The target is a putative Se/S carrier protein-like domain-containing protein from Syntrophomonadaceae, possibly a single domain of it: MSKQLIKLDDYGLLTFSTTTQALKAEKVLHRSGAEYLVIPIPREISASCGLAVKTRLESLAAQRELLQNEQVRVEAAYHIRPQGKAWEVIPIE

The starting design is an 85-residue minibinder: GKLTLKIIYQSEIDGLLSFIVPVEYEGKDYRFAIYYDKDDPKNEVDVELFEPKSVTLFEIPYEEGNTITEKQLKKLVLKALKLLQ

Backbone model:
Amino acid sequence: MSKQLIKLDDYGLLTFSTTTQALKAEKVLHRSGAEYLVIPIPREISASCGLAVKTRLESLAAQRELLQNEQVRVEAAYHIRPQGKAWEVIPIE
Amino acid sequence: GKLTLKIIYQSEIDGLLSFIVPVEYEGKDYRFAIYYDKDDPKNEVDVELFEPKSVTLFEIPYEEGNTITEKQLKKLVLKALKLLQ
């Protein structure tokens, strides 16, 4: 977990279908030494639970793969960044 | 109206206390995150509002010990709601 992520405005986001999956993701990422933060799901994203994982964009692909290998199902991935006075939500395939 | 406080996430990992607290207040939905790093010499609690993007509402000295009770969370949330009026 990393407090340096709290105020980061350009980041990667991983979403989950349940709170149980989000909490499993936290445990896997923490055990691996990954830099992450659990945050409320952004309002613009329709998701099945209210928790998401914030990460640095450059780490998102590796974290997604690690979670999948540890049997944690990631629902979707996004790049979040500022756009003027608003922000963009860019799906990541 | 009456404040109902629901904690949907709470952790203490690597000395960082983290809380996610959605609040319905006077017909509006707010999503707060509250952070307190026990190991940071600033000794501040950080209250974030998740609107379309995250906004720091305040960072204030925290002198209530090494944990945040539900009573203290309610005080922080009420302070946040007052600022948003």

The binder lays its beta strands across a nonpolar stretch of the target running from Leu37 to Pro40, with Ile6, Leu23 and Leu51 adding more greasy surface. Around this lie the target's Lys3, Lys7, Glu26, Arg43, Glu44 and Trp87. None of these binders has been made or assayed; all structures and outcomes are computed.

Each candidate applies a few swaps to the running best, initially the starting design, and they carry forward only if it ranks higher. Swapped residues always belong to the binder.

Q: Is Ser11→Tyr + Ile13→Phe + Leu16→Tyr predicted to bind better than the running best, worse, or the same? Ser11 grazes target Met1 and Glu26, Ile13 rests against both and His30, and Leu16 meets target Met1 and Lys3.

A: Far worse. All three rings reach target His30, while the contacts with Met1 disappear, as does binder Asp37's salt bridge to target Lys3. The added bulk may fit this edge poorly.

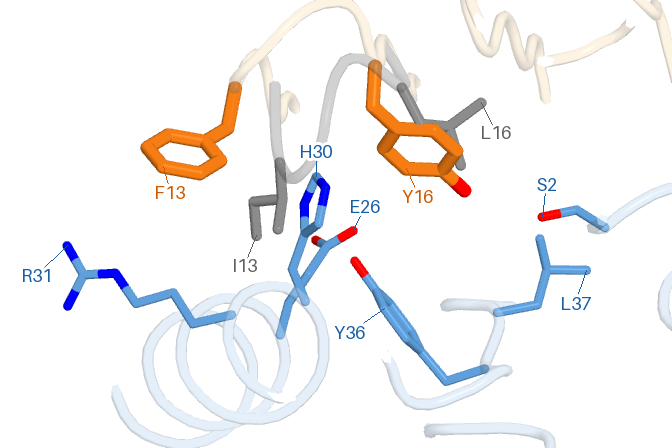
Leu16→Tyr and Ile13→Phe near target Glu26, His30 and Tyr36, with old side chains gray, new ones orange and target residues blue. Only one of the repeated predictions is pictured each time, with dashes for its possible hydrogen bonds; the text follows the consensus of the predictions, so the two can differ.

Q: Is Ile8→Val + Ser11→Thr + Pro52→Leu expected to bind at least as well as the running best? Ile8 sits against target Gly50 and Leu51, Ser11 skims the site, and loop residue Pro52 touches target Glu44 and Trp87.

A: No, it falls far short. The binder shifts, Val8 and Leu52 find no lasting partners, and binder Tyr9 loses its hydrogen bond to target Glu26. Shortening one contact while loosening a loop may unseat the sheet.

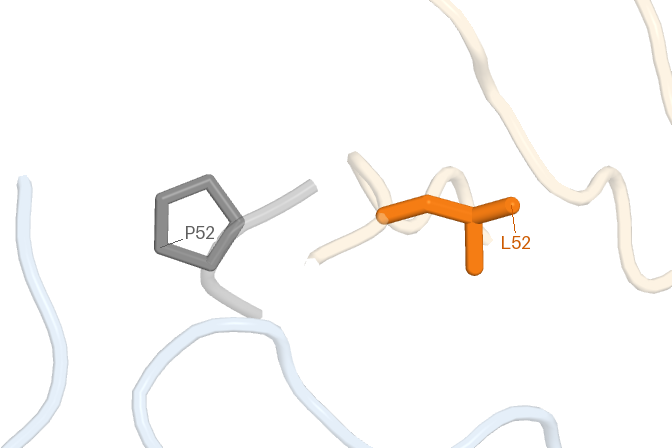
Pro52→Leu, with the old binder laid onto the new pose and no target residue near enough to draw.

Q: Characterise the predicted effect of Tyr35→Trp + Phe50→Tyr on binding. On neighbouring strands, Tyr35 covers target Ile6 and Leu37, and Phe50 covers target Ile39 and Pro40.

A: Favourable: modelled binding improves, and both swaps enter the running best. Trp35 keeps the old contacts and adds target Ile39, while Tyr50 touches what phenylalanine did. The larger indole plausibly covers the nonpolar patch more fully, though neither swap is tried alone.

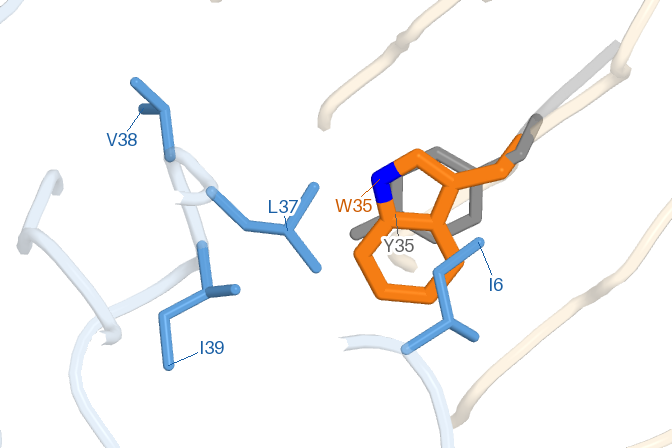
Tyr35→Trp beside target Ile6, Leu37, Val38 and Ile39.

Q: Is Ile20→Leu + Asp37→Gln predicted to bind worse than the running best? Ile20 lies over target Val38, Ile39 and Pro40, and Asp37 forms a salt bridge with target Lys3.

A: Yes, it is worse. Leu20 keeps the same partners, but neutral Gln37 only brushes target Lys3, which also parts from binder Leu16. The missing charge is a likely cause, even though binder Asp46 picks up a bridge to that lysine.

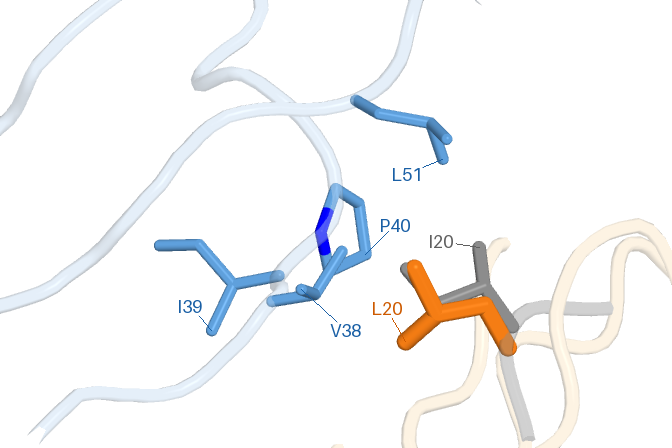
Ile20→Leu with target Val38, Ile39, Pro40 and Leu51.

Q: Label Leu16→Gly + Ile20→Tyr + Val55→Ile as a gain, loss or neutral for predicted binding. Leu16 contacts target Met1 and Lys3, Ile20 spans target Val38 to Pro40, and Val55 leans on target Trp87.

A: A large loss. The binder can no longer be placed reliably, so its contacts offer no explanation. Glycine may weaken the strand, and tyrosine may crowd the centre of the interface.

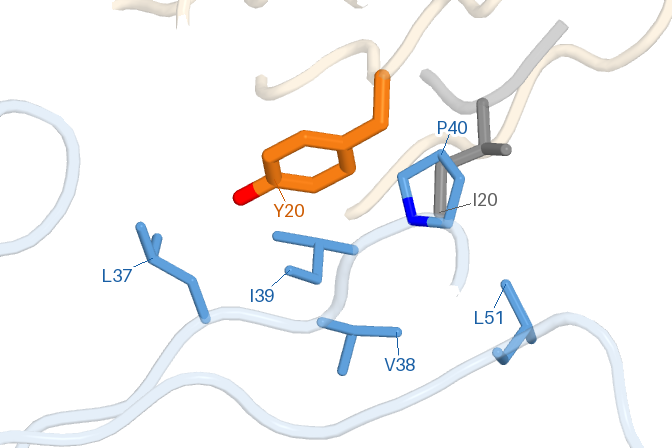
Ile20→Tyr with target Leu37 through Pro40 and Leu51.

Q: What's Ser11→Asn + Glu51→Arg likely to do to binding? Ser11 lightly touches target Met1 and Glu26, and Glu51 has no regular partner in the running best.

A: Likely diminish it. Asn11 hydrogen bonds to target Glu26 and Arg51 engages target Trp87, but Arg51 also sits near target Arg43, and binder Trp35 loses target Ile39. Repulsion and lost packing may outweigh the new bonds.

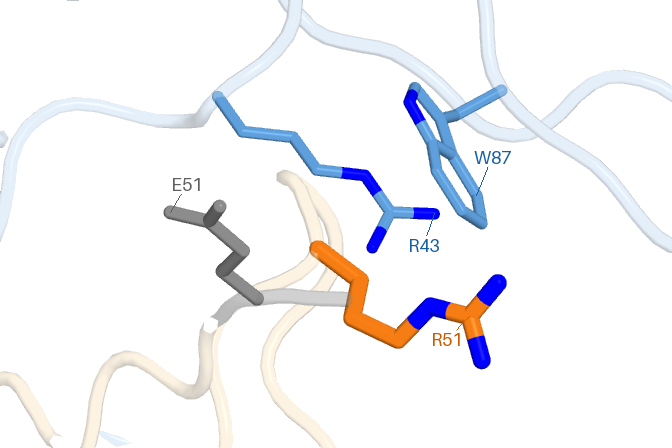
Glu51→Arg near target Arg43 and Trp87, with the old binder laid onto the new pose.

Q: Is computed binding better, worse or the same with Arg31→Met + Tyr50→Ile + Glu59→Trp? Arg31 touches target Pro40, Tyr50 covers target Ile39 and Pro40, and Glu59 pairs with target Lys7.

A: Far worse, and no dependable arrangement of the complex emerges. An aromatic contact and a salt bridge are removed together, and either could matter.

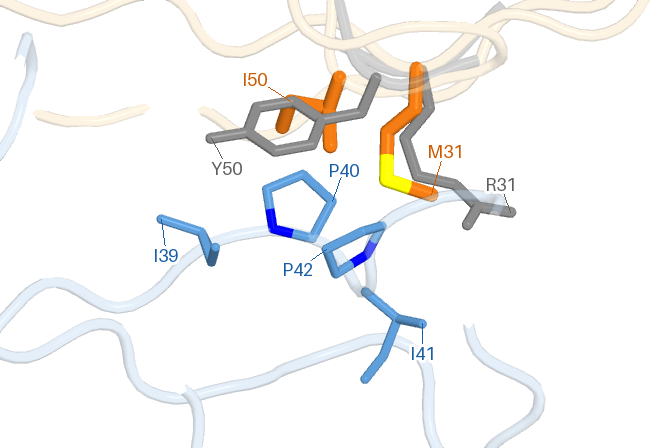
Tyr50→Ile and Arg31→Met laid onto the earlier pose, beside target Ile39 through Pro42.

Q: Does Tyr9→Trp + Ser54→Val + Val55→Ile at least match the running best in predicted binding? Tyr9 nestles among target Leu23, Val38 and Leu51 and hydrogen bonds to Glu26, while Ser54 and Val55 touch target Trp87.

A: No, it misses by a wide margin, and its placement is uncertain. Tryptophan may be too large for the tyrosine's niche, though the other swaps could share the blame.

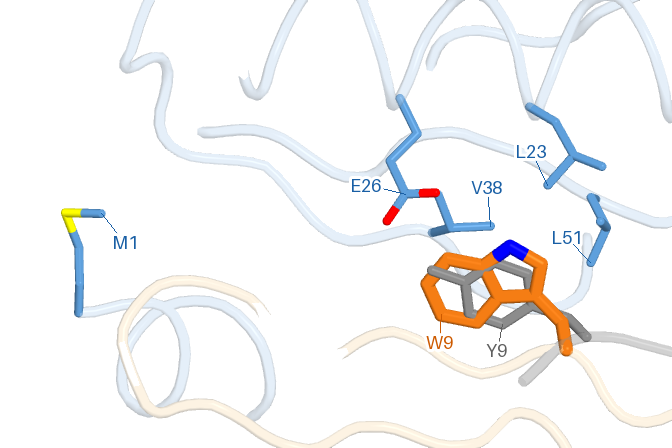
Tyr9→Trp among target Leu23, Glu26, Val38 and Leu51.

Q: How would you characterise Tyr9→Phe + Asp14→Glu + Asp46→Glu? Tyr9 hydrogen bonds to target Glu26, loop residue Asp14 grazes target Met1 and His30, and Asp46 rests on target Ile6.

A: Strongly unfavourable: predicted binding suffers, and the model settles on no trustworthy pose. Phenylalanine lacks the hydroxyl for that hydrogen bond, which may contribute, but its effect cannot be separated from lengthening the two acids.

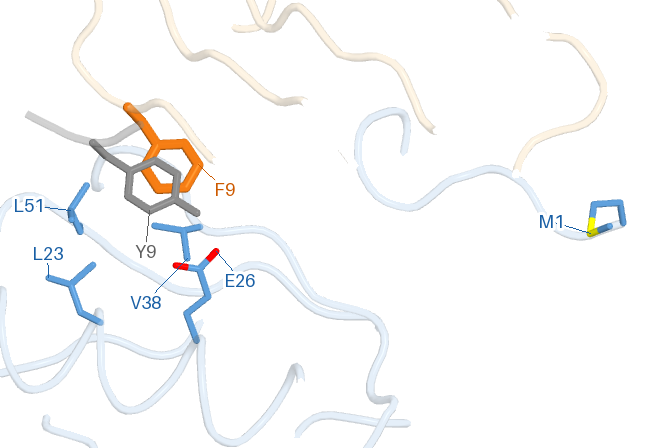
Tyr9→Phe with target Met1, Leu23, Glu26, Val38 and Leu51.

Q: Is Ile8→Phe + Tyr9→Arg + Glu59→Asp a weaker binder than the running best in the model? Ile8 touches target Leu51, Tyr9 fills the niche by target Leu23 and Glu26, and Glu59 bridges to target Lys7.

A: Yes, by a lot. Phe8 and Asp59 retain the old partners, and Arg9 forms a salt bridge with target Glu26 but leaves Leu23. Charge pairing may be a poor substitute for a ring in this partly nonpolar niche.

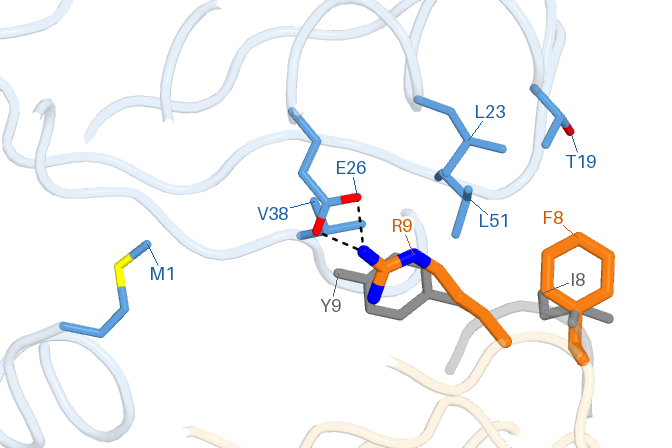
Tyr9→Arg and Ile8→Phe near target Leu23, Glu26, Val38 and Leu51.

Q: Is Asp14→Arg + Glu59→Met a gain, a loss or neutral for expected binding? Asp14 sits at the fringe by target Met1 and His30, and Glu59 holds target Lys7 in a salt bridge.

A: A heavy loss, with no reliable pose to inspect. Both swaps remove negative charge, which may suit the target's lysine-bearing N-terminal segment poorly.

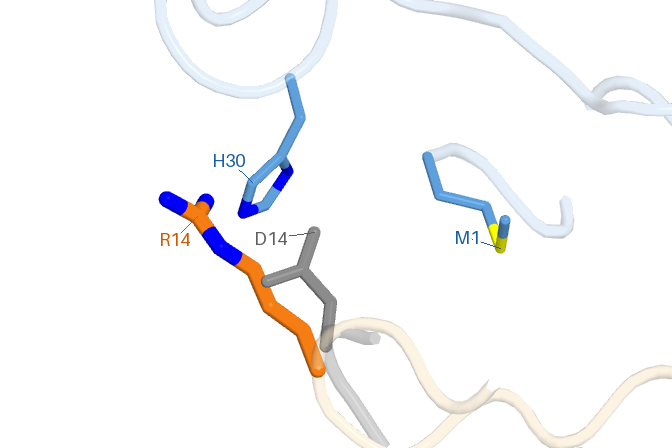
Asp14→Arg laid onto the earlier pose, near target Met1 and His30.

Q: What's Asp37→Asn + Glu48→Asp expected to do to binding? Asp37 pairs with target Lys3, and Glu48 just reaches target Ile6.

A: Likely diminish it sharply. Asn37 only skims target Met1, Asp48 makes no stable contact, and binder Trp35 loses target Leu37. Asparagine is about the size of aspartate, so this again suggests that charge matters at position 37, although the second swap clouds the comparison.

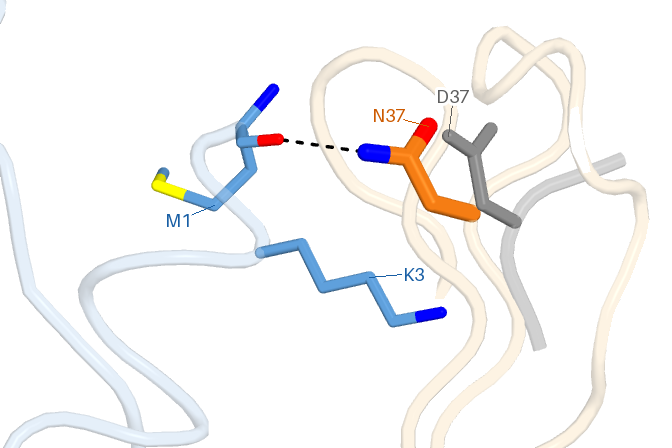
Asp37→Asn beside target Met1 and Lys3.

Q: Is Glu48→Phe + Glu51→Tyr + Leu57→Ala better, worse or the same for predicted binding? Glu48 grazes target Ile6, Glu51 lacks a consistent partner, and Leu57 lies against target Lys7.

A: Better, so all three swaps join the running best. Phe48 settles against target Ile6 and Lys7, Tyr51 brushes target Trp87, and Ala57 drops out of contact. The phenyl ring probably suits the isoleucine and the lysine's hydrocarbon stem, but the credit belongs to the set.

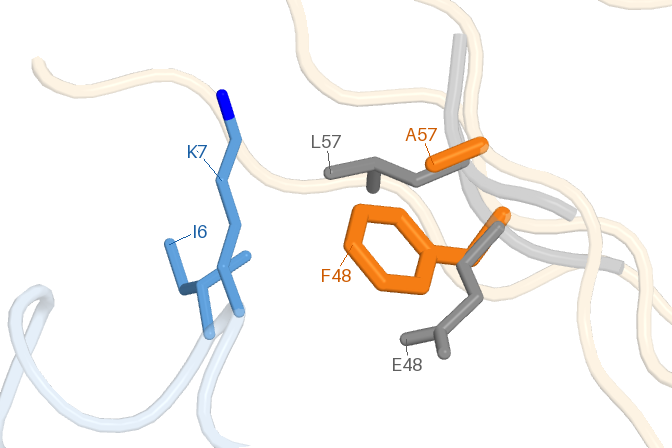
Glu48→Phe and Leu57→Ala next to target Ile6 and Lys7.

Q: Does Leu16→Gly + Lys53→Phe clear the bar set by the running best's modelled binding? Leu16 touches target Met1 and Lys3, while Lys53 meets target Glu44 and shares a backbone hydrogen bond with target Trp87.

A: No, it falls short. Phe53 tucks among target Pro42, Glu44, Ile80, Trp87 and Val89, but the binder moves, Gly16 holds nothing, and binder Trp35 loses target Ile6. The new foothold seems not to repay what is lost elsewhere.

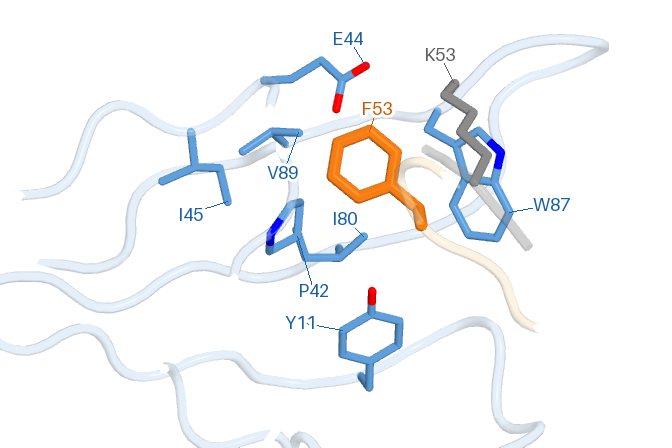
Lys53→Phe among target Tyr11, Pro42, Ile80, Trp87 and Val89, with the old binder laid onto the new pose.

Q: Characterise the effect of Tyr9→Phe + Asp37→Tyr + Lys53→Arg. Tyr9 hydrogen bonds to target Glu26, Asp37 bridges to target Lys3, and Lys53 contacts target Glu44 and Trp87.

A: Unfavourable: computed binding suffers. Phe9 keeps its packing without the hydrogen bond, Tyr37 trades the salt bridge for bonds to the backbone of target Met1 and Ser2, and Arg53 pairs with target Glu44. With so much gained, the contacts do not readily explain the result; the original polar pairs may simply be worth more.

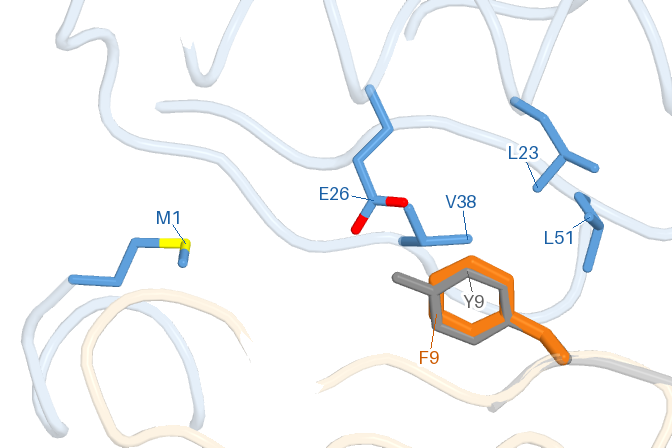
Tyr9→Phe beside target Leu23, Glu26, Val38 and Leu51.

Q: Is Trp35→Glu + Pro52→Leu expected to bind worse than the running best? Trp35 covers target Ile6, Leu37 and Ile39, and Pro52 now touches target Arg43.

A: Yes, far worse. Glu35 makes only glancing contact with target Met1 and Leu37, Leu52 meets target Glu44, and binder Leu16 loses its partners. Replacing a broad ring with a charge over a nonpolar patch is the likeliest cost.

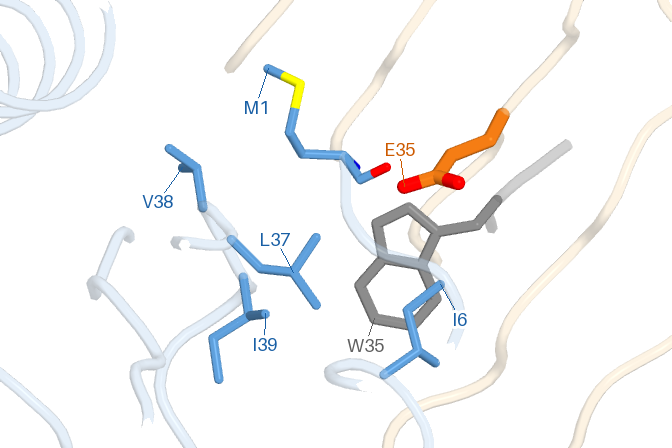
Trp35→Glu with target Met1, Ile6, Leu37 and Ile39.

Q: Label Ser11→Ile + Leu16→Glu + Tyr50→Leu as a gain, loss or neutral for modelled binding. Ser11 skims target Met1 and Glu26, Leu16 rests on target Met1 and Lys3, and Tyr50 now contacts target Pro40 and Trp87.

A: A large loss, leaving the binder's position unresolved. Giving up nonpolar packing at position 16 or the ring at position 50 could be responsible.

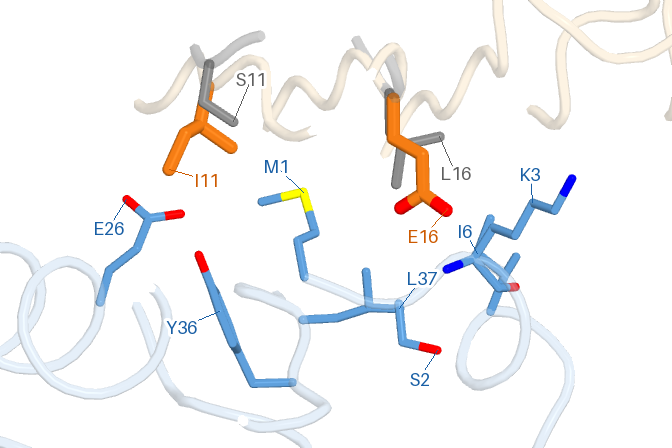
Leu16→Glu and Ser11→Ile laid onto the earlier pose, near target Met1, Lys3 and Glu26.

Q: Which design comes out best overall?

A: The one carrying Tyr35→Trp + Phe50→Tyr and Glu48→Phe + Glu51→Tyr + Leu57→Ala. It is predicted to bind far better than the start, with a confidently modelled interface. Its sequence is: GKLTLKIIYQSEIDGLLSFIVPVEYEGKDYRFAIWYDKDDPKNEVDVFLYYPKSVTAFEIPYEEGNTITEKQLKKLVLKALKLLQ

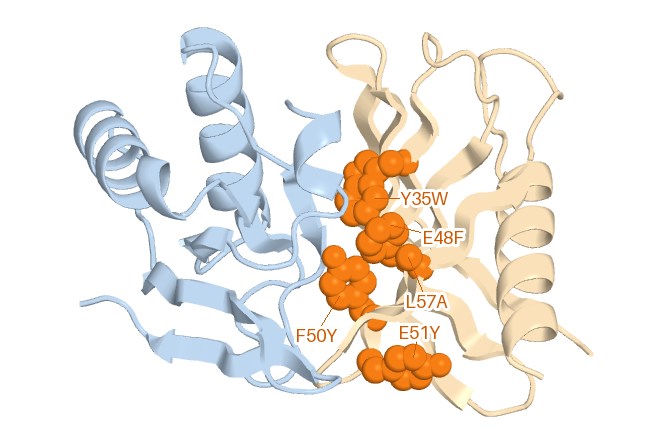
The whole final complex, with the target pale blue, the binder pale orange and side chains that differ from the start as orange spheres.

Q: What does this target want from a binder?

A: The predictions favour broad nonpolar cover edged with specific polar pairs, though every swap comes with others, so each position's role is an inference. At the centre, binder Trp35 covers target Ile6, Leu37 and Ile39, and binder Ile20 spans target Val38 to Pro40. Rings flank them, with Phe48 on target Ile6 and Lys7 and Tyr50 on target Pro40 and Trp87.

Toward the rim, the predictions favour binder Tyr9, which offers both a ring for target Leu23, Val38 and Leu51 and a hydroxyl for Glu26. They also favour aliphatic side chains at binder positions 8, 13 and 16, and acids at 37 and 59 facing target Lys3 and Lys7.

They argue against putting a charge at binder position 35, neutralising Asp37, replacing Tyr9 or Leu16, removing the ring at 50, exchanging Pro52 for leucine, or placing arginine at 51 beside target Arg43. New contacts at the edge tend not to help when they come at the expense of the central packing.